# An antibody Fv against a DUF402 protein

The binder covers a helical surface rich in aromatic side chains and prolines, together with an adjoining acidic loop and parts of nearby strands. This surface belongs to a DUF402 domain-containing protein from Thermoactinomycetaceae.

Target sequence: MIPKKGDTIRIESLKYGNLMHRAWKKSVILLPGEPLVLANYNAKVVEKNGVEWDFPGLAICLFSKRDWFHTVILYDDQFRLKEYYCNIASPYWWDEAGKTLCYIDYDWDLIVKPDWHYQWVDGDEFEANRLHYGYPQTVVDSVNRAKQELEGRVLRQEEPFSPEFAPFWYHQYLMLKTEAG

Starting Fv: VH: DVQLQESGPSLVKPSQTLSLTCSVTGDSITRRAWSWIRKFPGNRLEYMGYVSYNGLVFYNPSLKSRISITRDTSKNQYYLDLNSVTTEDTATYYCANGGAAYWGQGTLVTVSA VL: DIVLTQSPATLSVTPGNSVSLSCRASQSVDFFLHWYQQKSHESPRLLIKYAKTRESGIPSRFRGRGRGTRFRLSINSVETEDFGMYFCQQLQLLPFTFGGGTKLEIK

In silico complex, binder last:
Amino acid sequence: MIPKKGDTIRIESLKYGNLMHRAWKKSVILLPGEPLVLANYNAKVVEKNGVEWDFPGLAICLFSKRDWFHTVILYDDQFRLKEYYCNIASPYWWDEAGKTLCYIDYDWDLIVKPDWHYQWVDGDEFEANRLHYGYPQTVVDSVNRAKQELEGRVLRQEEPFSPEFAPFWYHQYLMLKTEAG
Amino acid sequence: DVQLQESGPSLVKPSQTLSLTCSVTGDSITRRAWSWIRKFPGNRLEYMGYVSYNGLVFYNPSLKSRISITRDTSKNQYYLDLNSVTTEDTATYYCANGGAAYWGQGTLVTVSA
Amino acid sequence: DIVLTQSPATLSVTPGNSVSLSCRASQSVDFFLHWYQQKSHESPRLLIKYAKTRESGIPSRFRGRGRGTRFRLSINSVETEDFGMYFCQQLQLLPFTFGGGTKLEIK
Repeated sequence: MIPKKGDTIRIESLKYGNLMHRAWKKSVILLPGEPLVLANYNAKVVEKNGVEWDFPGLAICLFSKRDWFHTVILYDDQFRLKEYYCNIASPYWWDEAGKTLCYIDYDWDLIVKPDWHYQWVDGDEFEANRLHYGYPQTVVDSVNRAKQELEGRVLRQEEPFSPEFAPFWYHQYLMLKTEAG
Repeated sequence: DVQLQESGPSLVKPSQTLSLTCSVTGDSITRRAWSWIRKFPGNRLEYMGYVSYNGLVFYNPSLKSRISITRDTSKNQYYLDLNSVTTEDTATYYCANGGAAYWGQGTLVTVSA
Repeated sequence: DIVLTQSPATLSVTPGNSVSLSCRASQSVDFFLHWYQQKSHESPRLLIKYAKTRESGIPSRFRGRGRGTRFRLSINSVETEDFGMYFCQQLQLLPFTFGGGTKLEIK
């Protein structure tokens, strides 16, 4: 099936070797295509041990079929930008049913605050997993290129790292809710 | 060094469409959002709308269906069309990036019979 | 829409003295507030972004502060090139509204 605006899908984050890591049960498509833009609100999150919990608030996710990262806009309880959470990960793919978006998590995350201060985290996890799973050099090269691209975008304030971006997608989310309501 | 330059008519008659062009140099129009902002006599500024890096638009509800913002990526230009103008649309029109960090020089458009 | 109210409307000052300009929002904009300067016959120039971060090339005599609904722009030891209009803008919710401005003029 071709995903369309308003469809509900599941997101699955995998570790190398297609091992389930974490899932978000229900997200709505705001924009099909490239980028693929999804929203979830108070999402049900499933951990690999089966424990479920609610992630409070609005998250808007931007996925790419080409880039080795995706961006999550996290909003606070007043729908203001809280932070960007950018995951270094494989490009996404659809499962056979076309209802689950899948990607491989490659450990590094970039946290970008609303004032554009940023921090890389989990680099020690990347090094440990690189050795443990034996990441191919092509993966390592793709991860390094993605890190350089993301950091460059923050420094140059290129999208998604500009002040209009989070308000725009919140507006798109509100428009979808109004149409459904 | 990003530069924005507005161009278009300085005089428009009531009920006509005001059409302006912003030429962008020093950056690709596909890397950022690009906005139109106007300043009325009396120093009131209004954010009119923008076009995103992938072509999606936002329009200020105060302009209703009168506004259209489009772009031509091959010319690295984006455009403002404002329909059914009145004398109350007399203003200096600026192009700017989506967050208004940098601005064109502005162009005065007078709406007069 | 979020309404920004700037005060005073006009502020007269002798060069060398310090001033403080106010911007009040009708609802919280957190720190998503910018300050602009516009001199006669020029485009607006971004001075302060995100309530308190000076844009590159802006003199240290310009200082922003505030969060939520109340913001101030301070100019320590006003210089003759500082006279002109000052606007605040919120970037919390579209449309990104502006304040009505404060005119800084020579006393």

Every structure and effect described here comes from a computed prediction of the interface, not from measurement. Binder residues carry H: for the heavy chain or L: for the light chain, and target residues have no prefix. Numbering runs sequentially along each chain, without an antibody scheme. Each round starts from the best design so far.

## The helical face and its rim

H:Ala33, in CDR-H1, rests against Glu164. With H:p.Ala33Glu, would the complex be more or less stable? It is predicted to be far less stable, and the edit is dropped. No reliable binding pose emerges, but a larger, negative side chain probably crowds and repels Glu164.

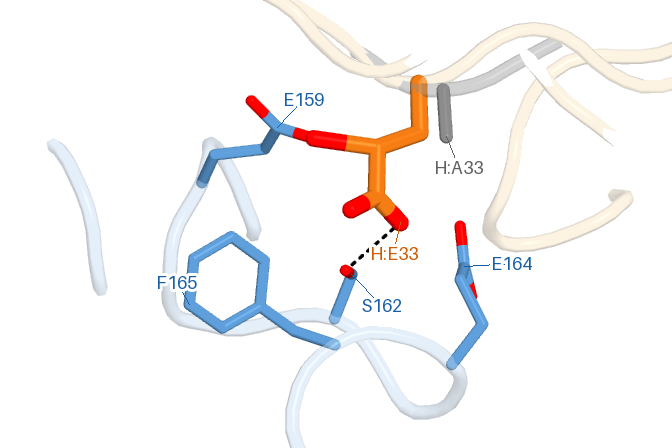
H:p.Ala33Glu near Glu159, Glu164 and Phe165, with the old side chain gray, the new one orange and target residues blue. Throughout, dashed lines are the polar contacts of just the one model drawn; the discussion ignores those that don't recur across predictions.

The framework residue L:Lys49 only brushes Gln157. Does binding go down after L:p.Lys49Arg? No, predicted binding stays about level, and lysine remains. Arginine grazes Trp116 and Gln157, so this exchange of positive residues seems too peripheral to matter.

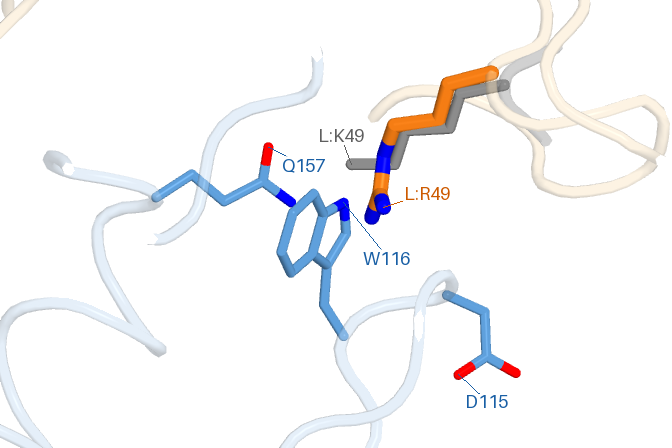
L:p.Lys49Arg beside Asp115, Trp116 and Gln157.

H:Phe58, in CDR-H2, lies against Phe168 and His171. How does H:p.Phe58Met affect the bound state? The modelled bound state is destabilised, so phenylalanine stays. The variant's pose is uncertain; a flexible chain may be a poor substitute for a flat ring against these aromatic residues.

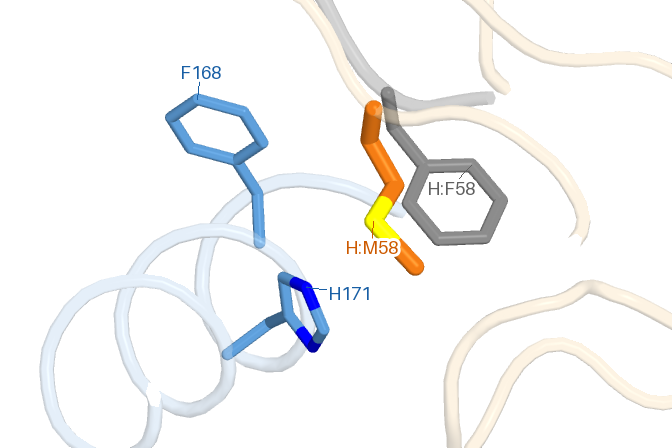
H:p.Phe58Met with Phe168 and His171.

L:Asp30, in CDR-L1, just reaches Arg80. Does L:p.Asp30Glu improve the fit? No, predicted binding is essentially unchanged, and the edit is set aside. Glutamate does lie against Arg80 and form a salt bridge, but the cost of shedding water and ordering both side chains may cancel the gain.

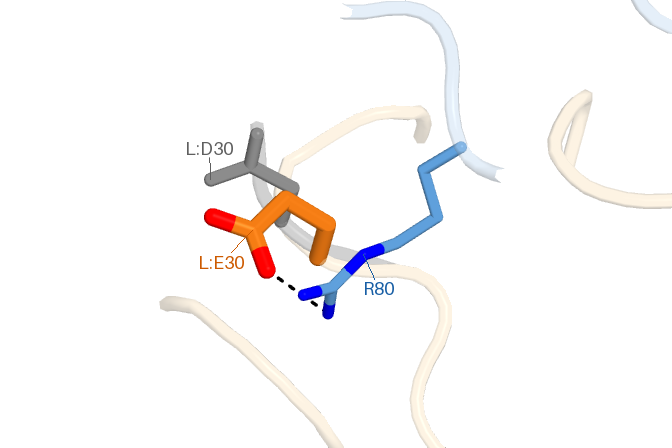
L:p.Asp30Glu next to Arg80.

## The acidic loop and Glu164

H:Tyr53, in CDR-H2, contacts Glu159 and Phe165, and its backbone hydrogen-bonds to Glu159. L:Phe96, in CDR-L3, sits on Glu164 and Pro167. How does H:p.Tyr53Leu + L:p.Phe96Val bind compared with the best design so far? It is predicted to bind far more weakly, and both edits are discarded. No dependable pose is found. Replacing both rings with smaller groups could leave gaps, though neither edit can be blamed alone.

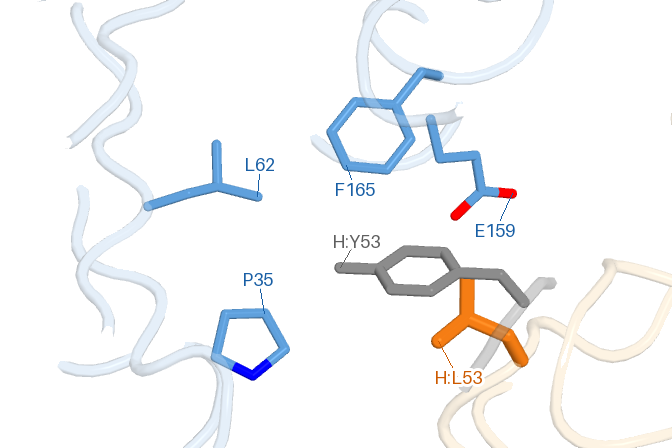
H:p.Tyr53Leu among Pro35, Leu62, Glu159 and Phe165.

H:Tyr53 thus still meets Glu159 and Phe165, while H:Val57, also in CDR-H2, skims Phe168 and Gln172. How would you rate H:p.Tyr53Arg + H:p.Val57Leu? The prediction is that it is beneficial, and both edits are carried forward. Arginine keeps the backbone bond to Glu159 and adds a hydrogen bond to that residue's backbone, despite lying near the positive Arg153. Leucine hardly meets Phe168. Better engagement of Glu159 is a plausible reason, but this round cannot separate the edits.

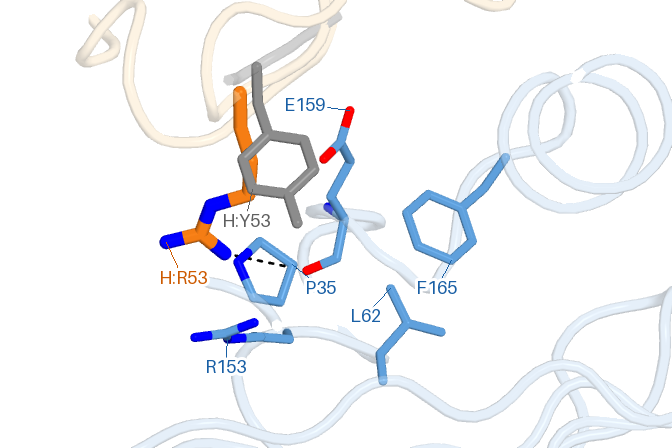
H:p.Tyr53Arg with Arg153, Glu159 and Phe165.

H:Arg32, in CDR-H1, hydrogen-bonds to the backbone of Arg156 and Gln157, and L:Leu91, in CDR-L3, leans on Pro163. Would H:p.Arg32Val + L:p.Leu91Ile make the complex more or less stable? The computed complex is much less stable, and neither edit is kept. Isoleucine still meets Pro163, but valine makes no lasting contact, and the backbone bond from H:Gly99 to Glu164 disappears. The lost hydrogen bonds are a likely cause, although either edit may contribute.

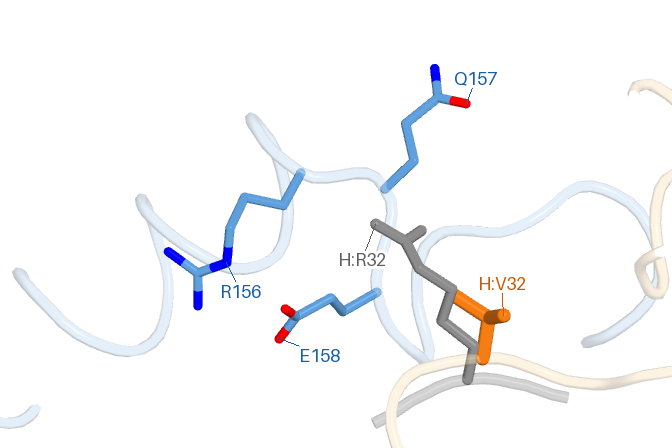
H:p.Arg32Val facing Arg156, Gln157 and Glu158.

H:Gly99, in CDR-H3, bonds to Glu164 through its backbone. Does binding fall after H:p.Gly99Asn? Yes, predicted binding falls steeply, so glycine stays. Asparagine presses on Pro163, while the Glu164 bond is lost, as is the bond from H:Arg32 to Gln157. A side chain here seems to prevent the loop's close approach.

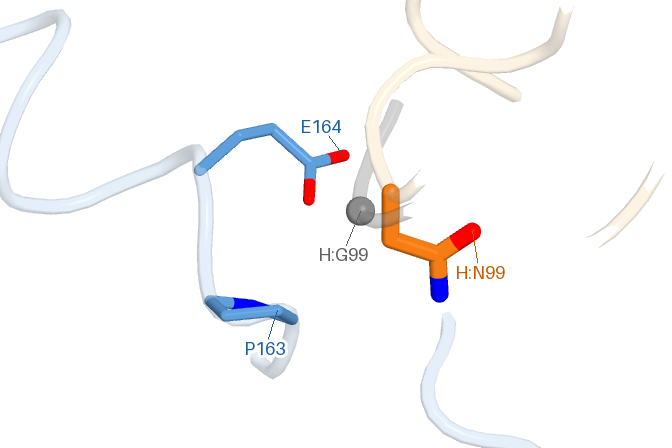
H:p.Gly99Asn beside Pro163 and Glu164.

## The Arg80 edge

In the best design so far, L:Asp30 now rests against Arg80. What does L:p.Asp30Gly do to the bound state? It is predicted to stabilise it, and the edit is carried forward. Glycine scarcely touches Arg80, but L:Phe32 now lies against that residue. Since glutamate's salt bridge brings no gain, freedom for the loop to settle may matter more here than charge pairing.

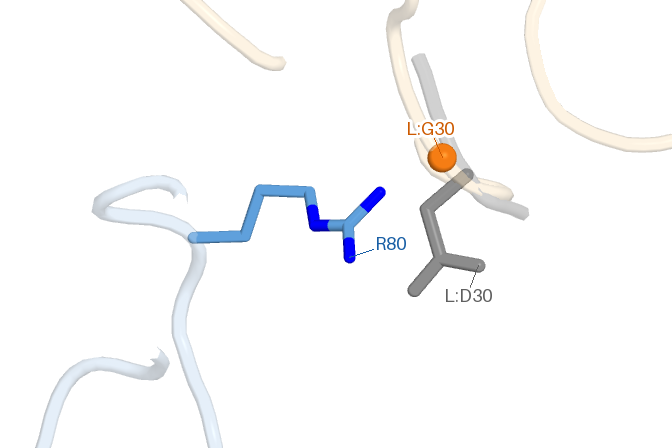
L:p.Asp30Gly next to Arg80.

## Around Phe168 and Glu159

H:Leu56, in CDR-H2, nestles against Leu31, Phe168 and Trp169. Does H:p.Leu56Val improve complementarity? No, predicted binding worsens greatly, and the edit is rejected. Valine retains only Phe168, and L:Leu94 loses contact with Pro167. The shorter side chain apparently cannot span this hydrophobic patch.

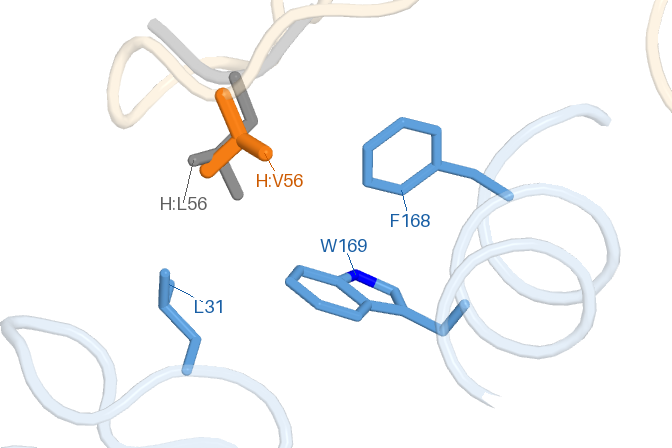
H:p.Leu56Val with Leu31, Phe168 and Trp169.

H:Ser52, in the same loop, makes only glancing contact with Glu159. How does H:p.Ser52Leu compare with the best design so far? It is predicted to bind more tightly, and the edit is kept. Leucine fits against Glu159, Phe165, Phe168 and Trp169, and H:Tyr50 regains a hydrogen bond to the Glu164 backbone. Burying this largely aromatic surface probably outweighs the contacts lost between L:Phe32 and Arg80 and between L:Leu94 and Phe168.

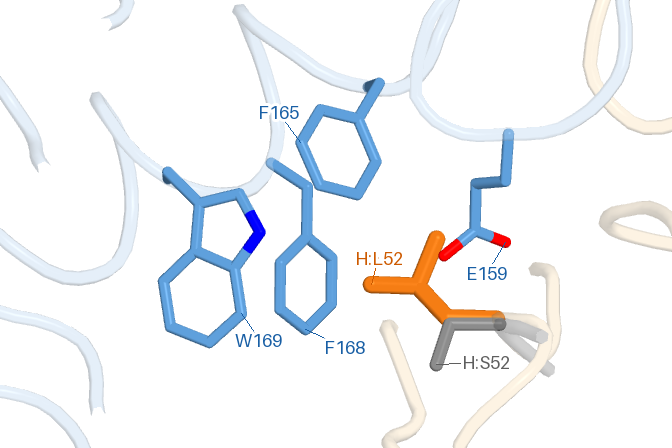
H:p.Ser52Leu among Glu159, Phe165, Phe168 and Trp169.

H:Asn54, also in CDR-H2, sits against Pro35. Is H:p.Asn54Ser beneficial, harmful or neutral? It is most likely neutral for predicted binding, and asparagine remains. Serine only brushes Pro35 and Glu159, suggesting that close contact with Pro35 adds little.

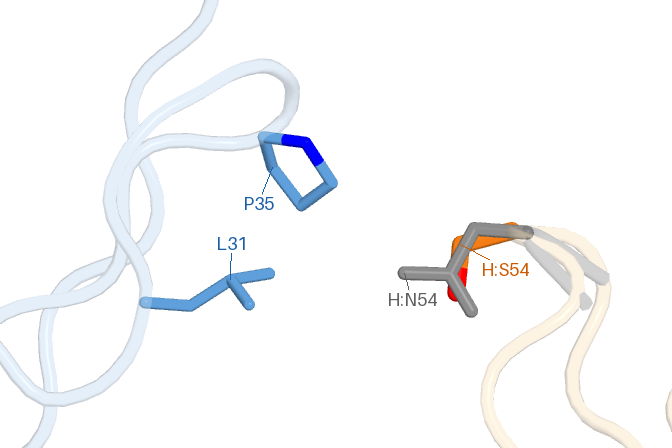
H:p.Asn54Ser near Leu31 and Pro35.

H:Leu57 lightly touches Phe168. Would H:p.Leu57Thr leave the complex more or less stable? The modelled complex is about equally stable, and leucine stays. Threonine touches Phe168 just as lightly, so the position seems not to need a large hydrophobic group.

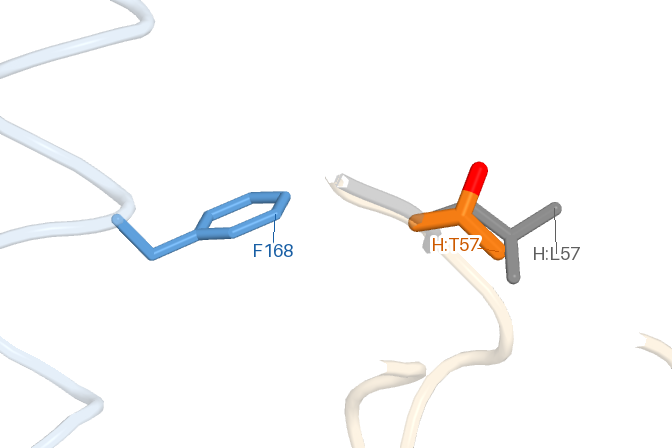
H:p.Leu57Thr beside Phe168.

H:Tyr50, in CDR-H2, lies against Glu164 and Phe168 and hydrogen-bonds to the Glu164 backbone. Does binding go down with H:p.Tyr50Lys? Yes, it is predicted to drop sharply, and the edit is discarded. The variant cannot be placed with confidence. Lysine could in principle pair with Glu164, but charge apparently cannot replace the ring and its well-placed hydroxyl.

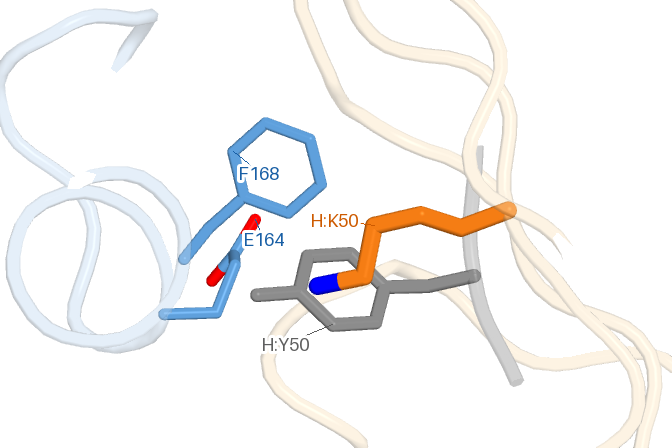
H:p.Tyr50Lys with Glu164 and Phe168.

L:Phe96 covers Glu164 and Pro167. How would you characterise the effect of L:p.Phe96Tyr? The computed bound state is destabilised, so phenylalanine is retained. Tyrosine keeps those contacts and adds a hydrogen bond to the Glu164 backbone, but L:Leu94 comes away from Pro167. Accommodating the hydroxyl may cost more than its bond returns.

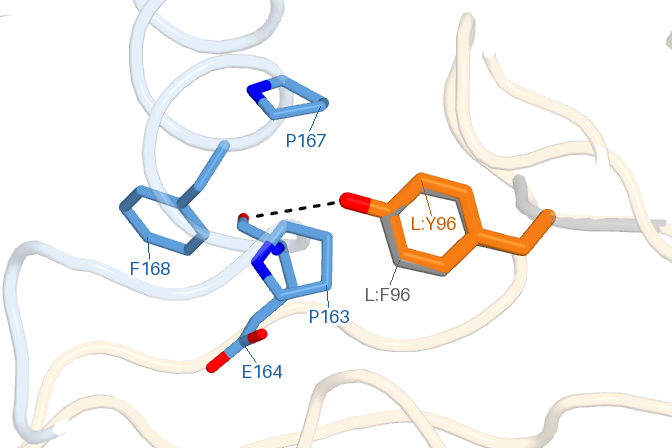
L:p.Phe96Tyr among Pro163, Glu164, Pro167 and Phe168.

H:Arg53 lies near Arg153, contacts Glu159 and bonds to it through the binder's backbone. Does H:p.Arg53Asn improve the match? No, predicted binding is about unchanged, and arginine stays. Asparagine preserves the contact and backbone bond and also hydrogen-bonds to Glu159 through its side chain. Positive charge therefore seems unnecessary here.

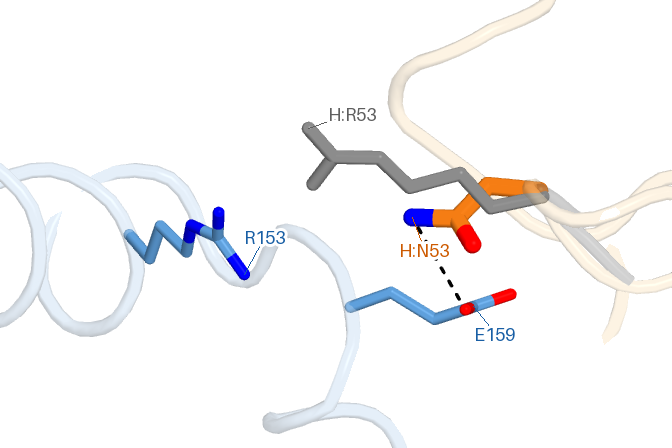
H:p.Arg53Asn with Arg153 and Glu159.

H:Leu56 still spans Leu31, Phe168 and Trp169. How does H:p.Leu56Met bind relative to the best design so far? It is expected to bind about equally well, and leucine remains. Methionine reaches the same residues, which valine does not, supporting the idea that hydrophobic reach is what counts.

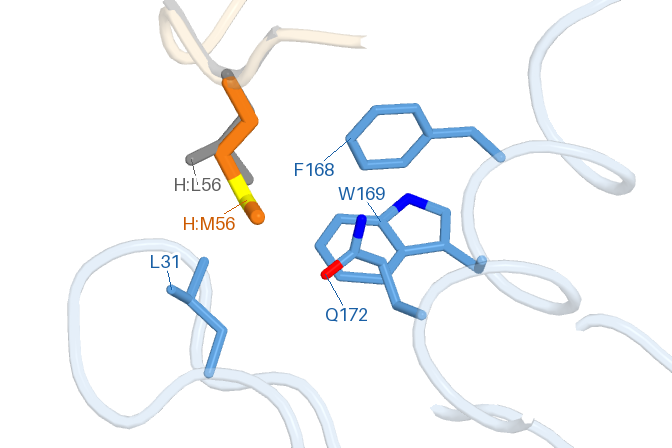
H:p.Leu56Met with Leu31, Phe168, Trp169 and Gln172.

## The whole interface

The best design overall carries H:p.Ser52Leu + H:p.Tyr53Arg + H:p.Val57Leu + L:p.Asp30Gly. Its interface is modelled with confidence, and its predicted binding is far better than that of the starting Fv.

Final Fv: VH: DVQLQESGPSLVKPSQTLSLTCSVTGDSITRRAWSWIRKFPGNRLEYMGYVLRNGLLFYNPSLKSRISITRDTSKNQYYLDLNSVTTEDTATYYCANGGAAYWGQGTLVTVSA VL: DIVLTQSPATLSVTPGNSVSLSCRASQSVGFFLHWYQQKSHESPRLLIKYAKTRESGIPSRFRGRGRGTRFRLSINSVETEDFGMYFCQQLQLLPFTFGGGTKLEIK

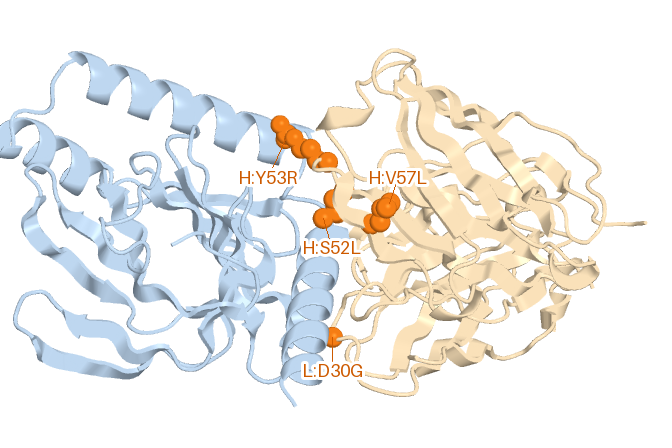
The final complex, with the target pale blue, the binder pale orange and side chains that differ from the start as orange spheres.

The predictions favor hydrophobic cover over Phe165, Phe168 and Trp169: leucine at H:52, a side chain with the reach of leucine or methionine at H:56, and an aromatic ring at H:58. Around Glu164, they favor small H:Ala33 and H:Gly99 alongside the rings of H:Tyr50 and L:Phe96.

Along the acidic loop, they favor hydrogen bonding from H:Arg32 and from arginine or asparagine at H:53, though both preferences rest partly on paired edits. Near Arg80, glycine at L:30 is preferred to an acid. Positions L:49, H:54 and H:57 tolerate the alternatives tried.

The predictions argue against an acid at H:33, added bulk at H:99, a shorter side chain at H:56, a hydroxyl on the L:96 ring, and removing the ring at H:50 or H:58. On this surface they reward filling hydrophobic space while preserving backbone hydrogen bonds, and an extra salt bridge or hydrogen bond does not by itself ensure a gain.